A tryptophan on a β-strand is the landmark of this site, with a methionine and a tyrosine on nearby strands and lysines and arginines around them. The target is a DUF4440 domain-containing protein from an unclassified Sphingomonas, and the binder is a helical minibinder of 85 residues.

Target sequence: MAKAPEAATPGKKILGDEPASSPSAIAAKETVDRYFSFIRAGDYDKAYVLWGDRGGDTRGTLKTFSDGFKIYSVFEPVTGEPTAIKMTDGKQYILVTATIDVKNRKKGTTAHREGVVMLRRSADPTETDPEKKEWRIWGVDIRVKN

Starting binder sequence: MTLQEAADIALDVMILLDKIEDILDATNGKAKDSPEVLAKEKEAEKLFRKVLSYFIGPKEAKKYKMSVKQIMDIFKGFFNPDDLQ

Structure prediction before any mutation:
Amino acid sequence: MAKAPEAATPGKKILGDEPASSPSAIAAKETVDRYFSFIRAGDYDKAYVLWGDRGGDTRGTLKTFSDGFKIYSVFEPVTGEPTAIKMTDGKQYILVTATIDVKNRKKGTTAHREGVVMLRRSADPTETDPEKKEWRIWGVDIRVKN
Amino acid sequence: MTLQEAADIALDVMILLDKIEDILDATNGKAKDSPEVLAKEKEAEKLFRKVLSYFIGPKEAKKYKMSVKQIMDIFKGFFNPDDLQ
């Protein structure tokens, strides 16, 4: 008889490297899905705080962040697949592939962009800030495909 | 190259960049002899060699023993120097 899921206790796993199929890797993909969903909905404040340091990892303000998306009349993201998780220096790292089809509102030009969303989280057992234990974005590199 | 291999390379490159930034933050540009900084430097050097081995093979990559400073100098050629101040 399989014990309840808490016998497997995913929250008590020894944190380390994990395969791309792991629940943690799927959770990172889901974070990217939520990120894109907030942007599509115009909920830029909610997208902003999915970046680490409560948005500070964008290296800009909420206004500069949101203004960057408002130039598009079409913003159609597709979340791809996560990599395996790598752990080093008390942090876990993952990337999630993505594509975005955009149309510039003023120019009418379109583009198909491809790349990755970069996420990390603290795996330090002494970390007390629960936000730092969540998958948070620290970089996005999604470029026009020629 | 397979999709997984390309993704693994990209992940290792991003981790290397994060390790370099952590070393810079921990040292604030000062001389750096603490055990924590030295350990971070060793990990960065090891990861750099792994990244290099994706491009030139593990045998050739072993010939390159580069400090974090030398690795940073290579990446400065790809970054705007003003962004790294």

All structures and binding changes described here come from computation, not experiment.

The starting design meets the target through its first helix. Binder L11 and I15 lie against target K86 and Y93, and binder M14 against target M118 and W138. Binder D12, D18, E21 and D22 pair with the target's basic side chains. Every mutation below is in the binder, and each candidate is built on and compared with the best design so far.

## Candidate 1: L11A and K32E

For the variant with L11A and K32E, the interface is predicted to bind far worse. Binder L11 rests on target K86, Y93, I94 and L95, while K32 sits in a loop with no steady target contact. The variant has no reliable modelled pose. Lost packing from the leucine could contribute, but the pair cannot be separated here.

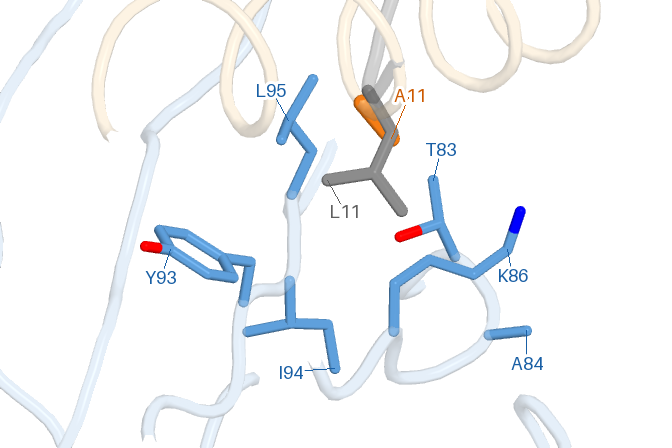
L11A near target K86, Y93, I94 and L95, with the old side chain in gray, the new one in orange and target residues in blue. Here and below, any dashes link polar atoms that lie close in one sampled model; the text goes by what most predictions agree on, which may be fewer bonds.

## Candidate 2: I74A

When I74A is introduced, the modelled complex is about as tight as before. Neither isoleucine nor alanine at this fourth-helix position holds a contact with the target, so the trimming appears to remove nothing the interface uses. The starting design stays in place.

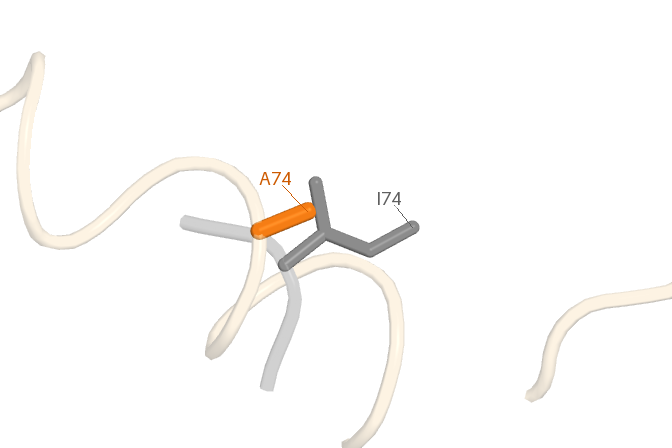
Close-up of I74A, with no target residue near enough to be drawn.

## Candidate 3: D18S

The D18S variant is assessed next, and its predicted binding is far weaker. In the first helix, D18 forms salt bridges with target K91 and R120, hydrogen-bonds to Y93, and lies against Y93 and W138. Serine is shorter and uncharged, so it probably cannot sustain this network, and no dependable pose emerges.

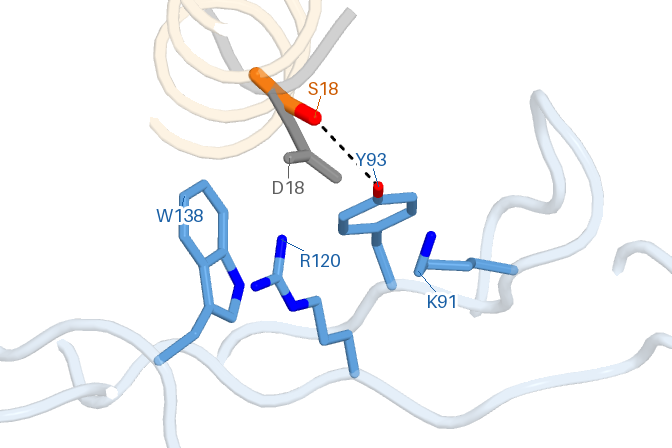
D18S with target K91, Y93, R120 and W138.

## Candidate 4: A7G

The expectation is that A7G weakens binding. Binder A7 only grazes target T83 and L95, yet the glycine variant has no convincing placement on the target. So light a contact hardly explains the loss. Glycine's flexibility may instead loosen the first helix.

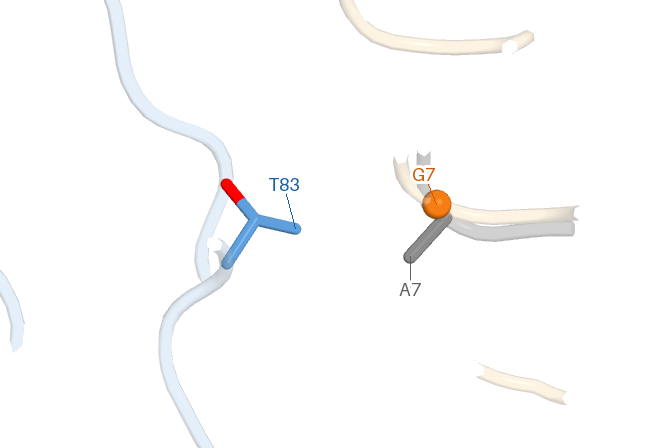
A7G beside target T83.

## Candidate 5: L11E and E43N

The predicted effect of L11E with E43N is strongly unfavorable, and the pose becomes uncertain. E43, in the second helix, has no lasting target contact. The likelier cause is L11E, which would put a carboxylate against the nonpolar side chains of target I94 and L95, though neither mutation is tested alone.

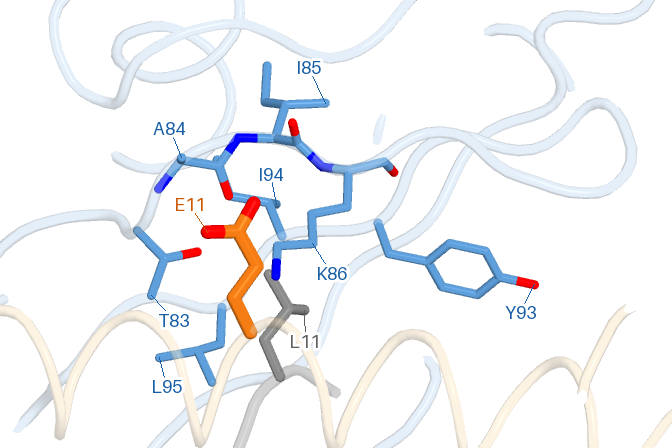
L11E, with the variant laid onto the earlier design's pose, near target K86, Y93, I94 and L95.

## Candidate 6: I15V

In mutant I15V, predicted binding is preserved. Valine lies against target K86 and Y93 just as isoleucine does. A slightly smaller branched hydrocarbon seems sufficient to cover the lysine's stem and the tyrosine ring, but with no gain, I15 stays.

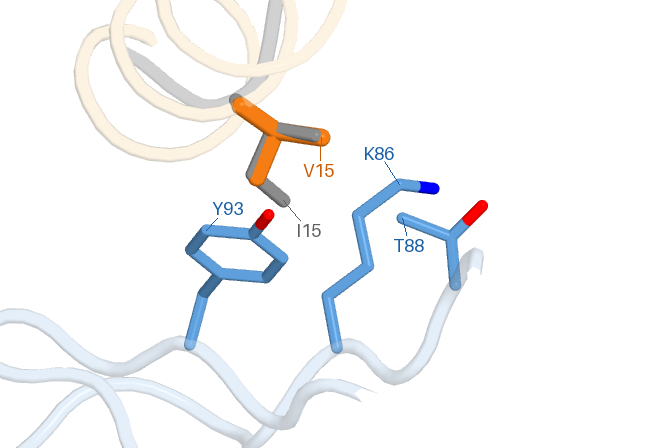
I15V with target K86, T88 and Y93.

## Candidate 7: I15N

For the I15N variant, the computed interface binds far worse. Asparagine places a polar amide where isoleucine meets target K86 and Y93, and the binder no longer settles into a credible pose. Since valine is tolerated, nonpolar character probably matters more here than exact size.

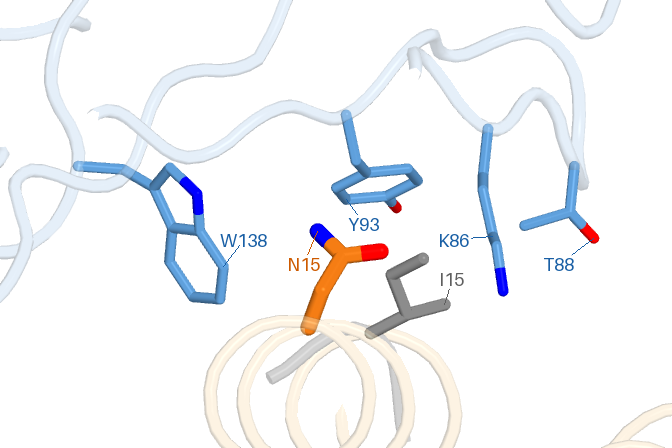
I15N, with the variant laid onto the earlier design's pose, near target K86, T88, Y93 and W138.

## Candidate 8: M14Q

With M14Q introduced, the predicted complex is essentially no different in strength. Glutamine keeps methionine's packing on target M118 and W138, perhaps because both are flexible and similar in length. Binder K50 also ceases to lie near the like-charged target K86, without evident benefit. M14 is retained.

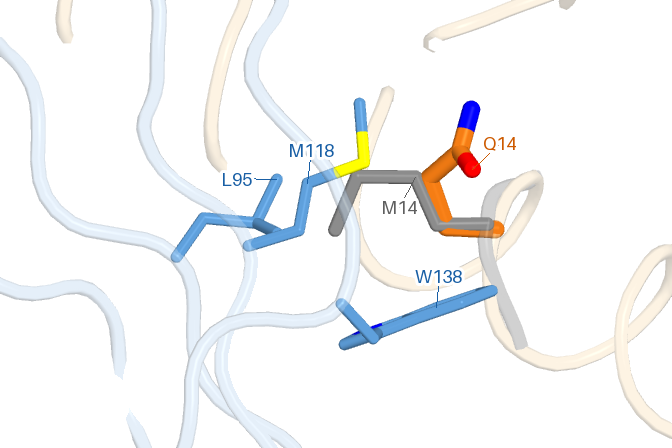
M14Q with target L95, M118 and W138.

## Candidate 9: F79M

Here the variant is F79M, and its modelled binding is stronger than that of the best design so far. In the loop near the binder's C-terminus, phenylalanine has no steady partner, whereas methionine reaches target W138. A flexible side chain may fit the indole more readily. Binder K19 loses its hold on target T88, and the like-charge approach of binder K50 to target K86 disappears. F79M is carried forward.

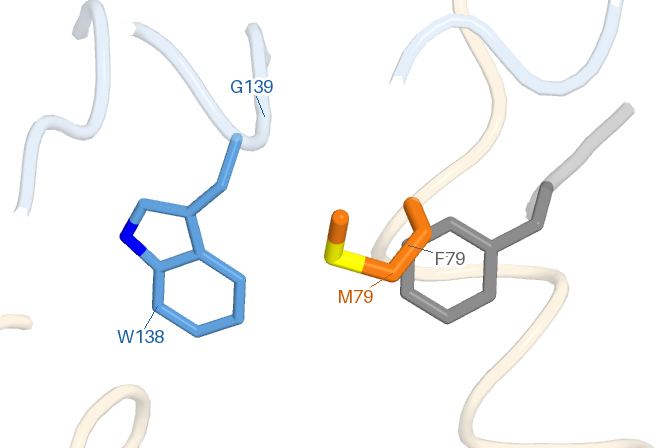
F79M near target W138 and G139, with the old binder laid onto the new pose.

## Candidate 10: L52D and I74A

Together, L52D and I74A are expected to strengthen binding. Neither old side chain has a steady target contact, nor does the new D52 in the second helix, while A74 only brushes target D141 and R143. The pose shifts: binder K19 regains target T88, the backbone of binder F55 hydrogen-bonds to target R143, and binder M79 leaves target W138.

I74A alone was neutral in the starting design, which hints at L52D or the combination, but the background has since changed. The mutated side chains' own contacts do not explain the gain. Both mutations are carried forward.

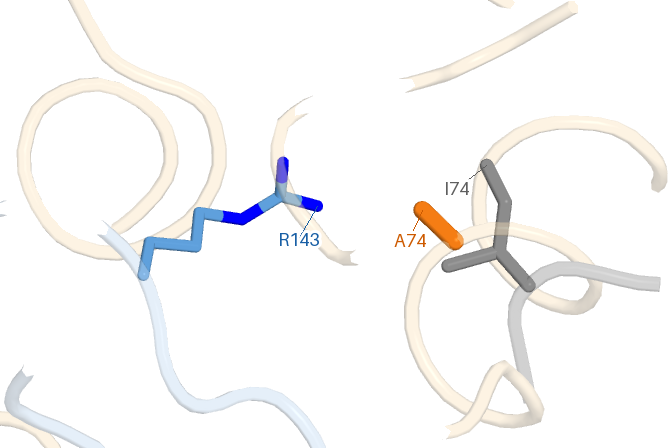
I74A near target R143, with the old binder laid onto the new pose.

## Candidate 11: D18Y

The computed effect of D18Y on binding is unfavorable. Tyrosine packs against target T88 and Y93 but gives up the aspartate's salt bridges to K91 and R120 and its hydrogen bond to Y93. As the pose moves, binder D22 loses target K91 and approaches the like-charged D89. Taken with D18S, this suggests that the position needs its negative charge, and that ring packing is no substitute.

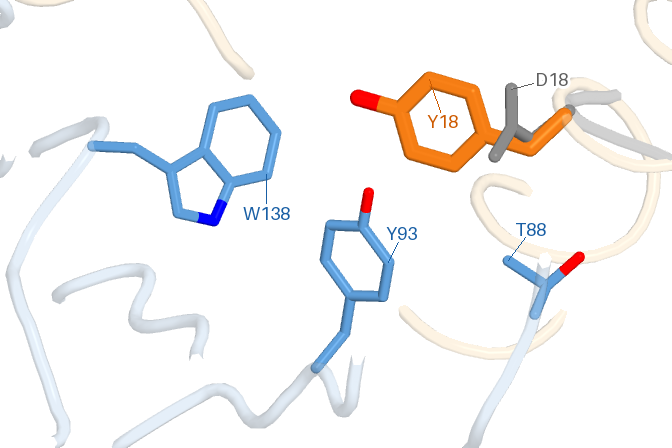
D18Y near target T88, Y93 and W138, with the old binder laid onto the new pose.

## Candidate 12: F48Y

In mutant F48Y, predicted binding is greatly enhanced. The second-helix phenylalanine has no steady target contact, while tyrosine, which differs only by a hydroxyl, hydrogen-bonds to target R143. The pose shifts, and binder M14 now also lies against target Y93, L119 and R120.

Some contacts go, including binder F55's backbone bond to target R143 and binder D18's packing on target W138. The new hydrogen bond plausibly anchors a better overall fit, so the benefit may extend well beyond the hydroxyl. F48Y is carried forward.

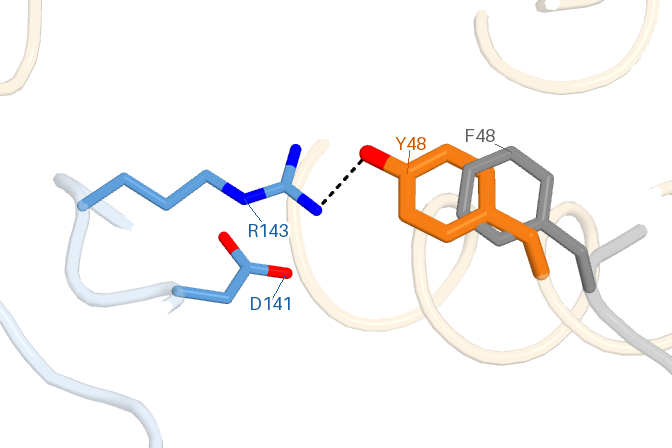
F48Y with target D141 and R143.

## Candidate 13: A74I and D83W

For the variant carrying A74I and D83W, the modelled interface binds far worse. Position 74 is only lightly engaged with either side chain. In the binder's tail, however, D83 now hydrogen-bonds to target Y72 and forms a salt bridge with R113, and tryptophan trades both for packing on R143. Binder Y54 and F55 also lose their packing on target E114. The lost aspartate is the more plausible cause, although the restored isoleucine may share the blame.

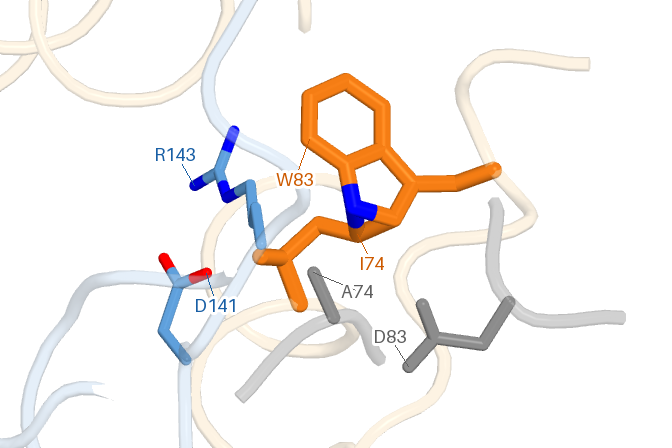
D83W and A74I near target D141 and R143, with the old binder laid onto the new pose.

## Candidate 14: L11I and F75R

When L11I and F75R are introduced, the predicted complex is weaker. I11 keeps the leucine's partners. In the fourth helix, F75 lies against target M118, W138 and D141 and makes a backbone hydrogen bond with V140. Arginine keeps M118 and W138 but loses the rest and brings positive charge close to target R59. Binder M14 also loses target Y93, L119 and R120. The contacts point toward F75R, without isolating it.

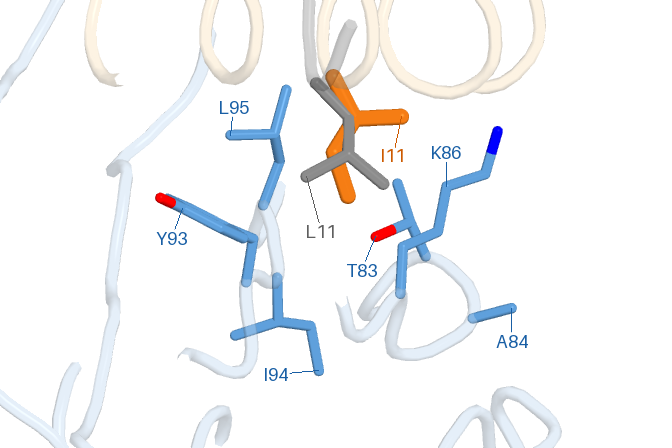
L11I with target K86, Y93, I94 and L95.

## Candidate 15: A74Q

Assessed alone, A74Q has predicted binding on par with the best design so far. Alanine just reaches target V140, and glutamine extends to hydrogen-bond with D141. That bond may do little more than replace bonds to water, so A74 stays.

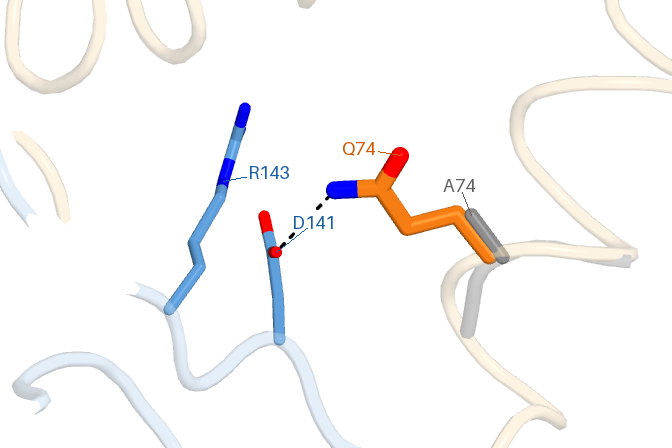
A74Q with target D141 and R143.

## Candidate 16: Q85N

The expectation for Q85N is that it leaves binding about unchanged. The binder's last residue hydrogen-bonds to target K107 through its backbone, which asparagine does equally well. Side-chain length seems unimportant to this contact, and Q85 is retained.

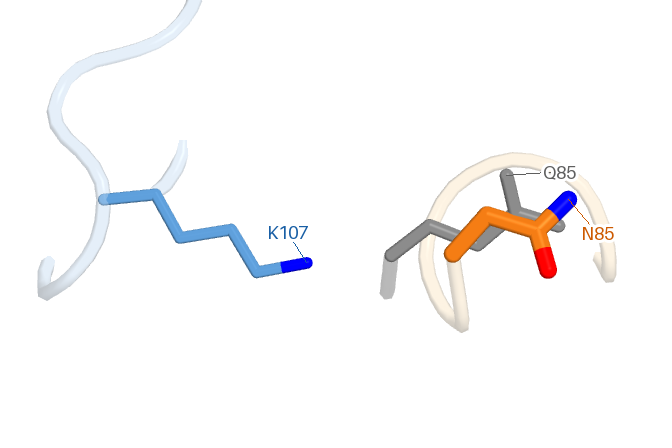
Q85N beside target K107.

## Candidate 17: L11A

The predicted effect of L11A on its own is roughly neutral. Alanine keeps target L95 while giving up K86, Y93 and I94. This contrasts with candidate 1, where it accompanied K32E in the starting design. Either K32E mattered there, or the broader interface now compensates for the missing leucine. L11 stays, but it does not appear essential in this background.

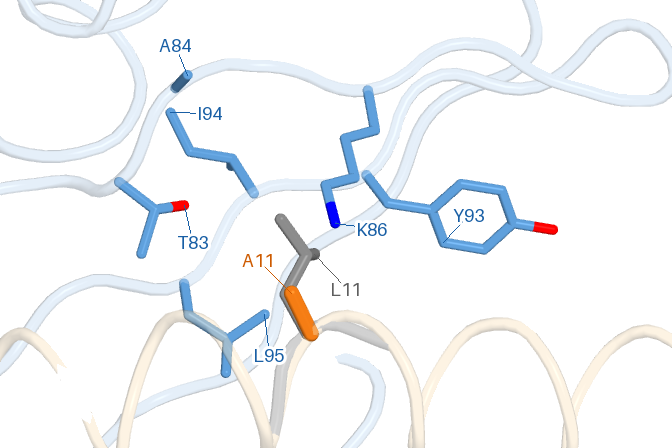
L11A with target K86, Y93, I94 and L95.

## Candidate 18: Q85L

In mutant Q85L, computed binding is maintained. The backbone hydrogen bond to target K107 gives way to a glancing contact, so even that bond appears to contribute little at the end of the chain. The mutation is not adopted.

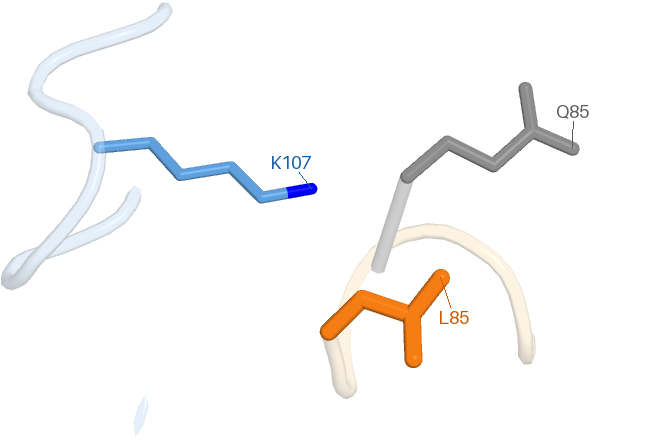
Q85L near target K107, with the old binder laid onto the new pose.

## Candidate 19: A7S and F78K

For the variant with A7S and F78K, the interface is predicted to bind about as well as before. Serine keeps alanine's light contact with target T83, L95, T97 and V116 and, unlike glycine, retains a β-carbon. Binder F78, in the C-terminal loop, lies against target W51, T58, F65 and F69, whereas lysine finds no steady partner. The contacts do not explain why losing this aromatic cluster costs so little. Neither mutation is kept.

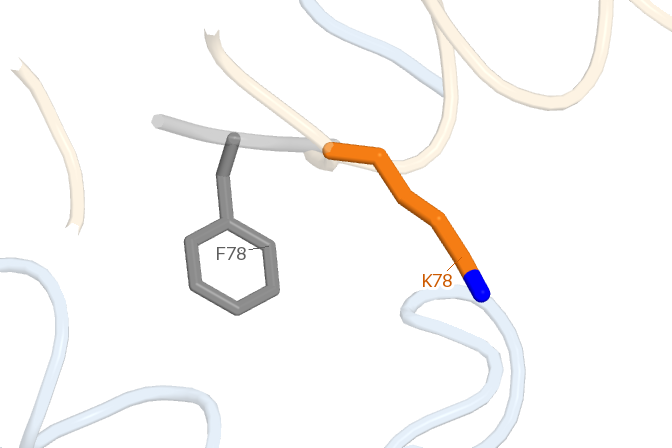
F78K, with the old binder laid onto the new pose and no target residue near enough to be drawn.

## What the target wants

The best design overall is candidate 12, which carries F48Y, L52D, I74A and F79M. It is predicted to bind far better than the starting design, with a confidently modelled interface.

Final binder sequence: MTLQEAADIALDVMILLDKIEDILDATNGKAKDSPEVLAKEKEAEKLYRKVDSYFIGPKEAKKYKMSVKQIMDAFKGFMNPDDLQ

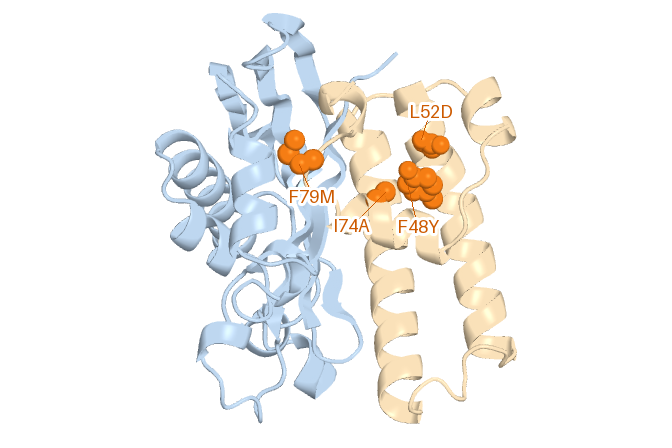
The whole final complex, with the target in pale blue, the binder in pale orange and side chains that differ from the start as orange spheres.

The predictions favor a first helix that matches the target's basic residues with acidic ones. The clearest requirement is binder D18, facing target K91, R120 and Y93, where both serine and tyrosine fare worse. Binder D12, E21 and D22 add salt bridges but are not tested. Position 15 favors a branched nonpolar side chain. Position 14 accepts methionine or glutamine in the starting design, and position 11 accepts leucine or alanine in the final one.

Beyond that helix, the predictions favor polar partners for target R143. Binder Y48 gives the largest single gain, and D52 forms a salt bridge with the same arginine in the final model. Methionine is preferred to phenylalanine at 79, although it ends up against target G68 and Y72 rather than W138. Binder F75, on target M118 and W138, and binder D83, on target Y72 and R113, are worth keeping, though the evidence for each comes from paired mutations.

The predictions argue against glycine at 7, asparagine at 15 and loss of the charge at 18, and more tentatively against glutamate at 11, arginine at 75 and tryptophan at 83. Positions 74 and 85, and apparently 78, leave the most room for change.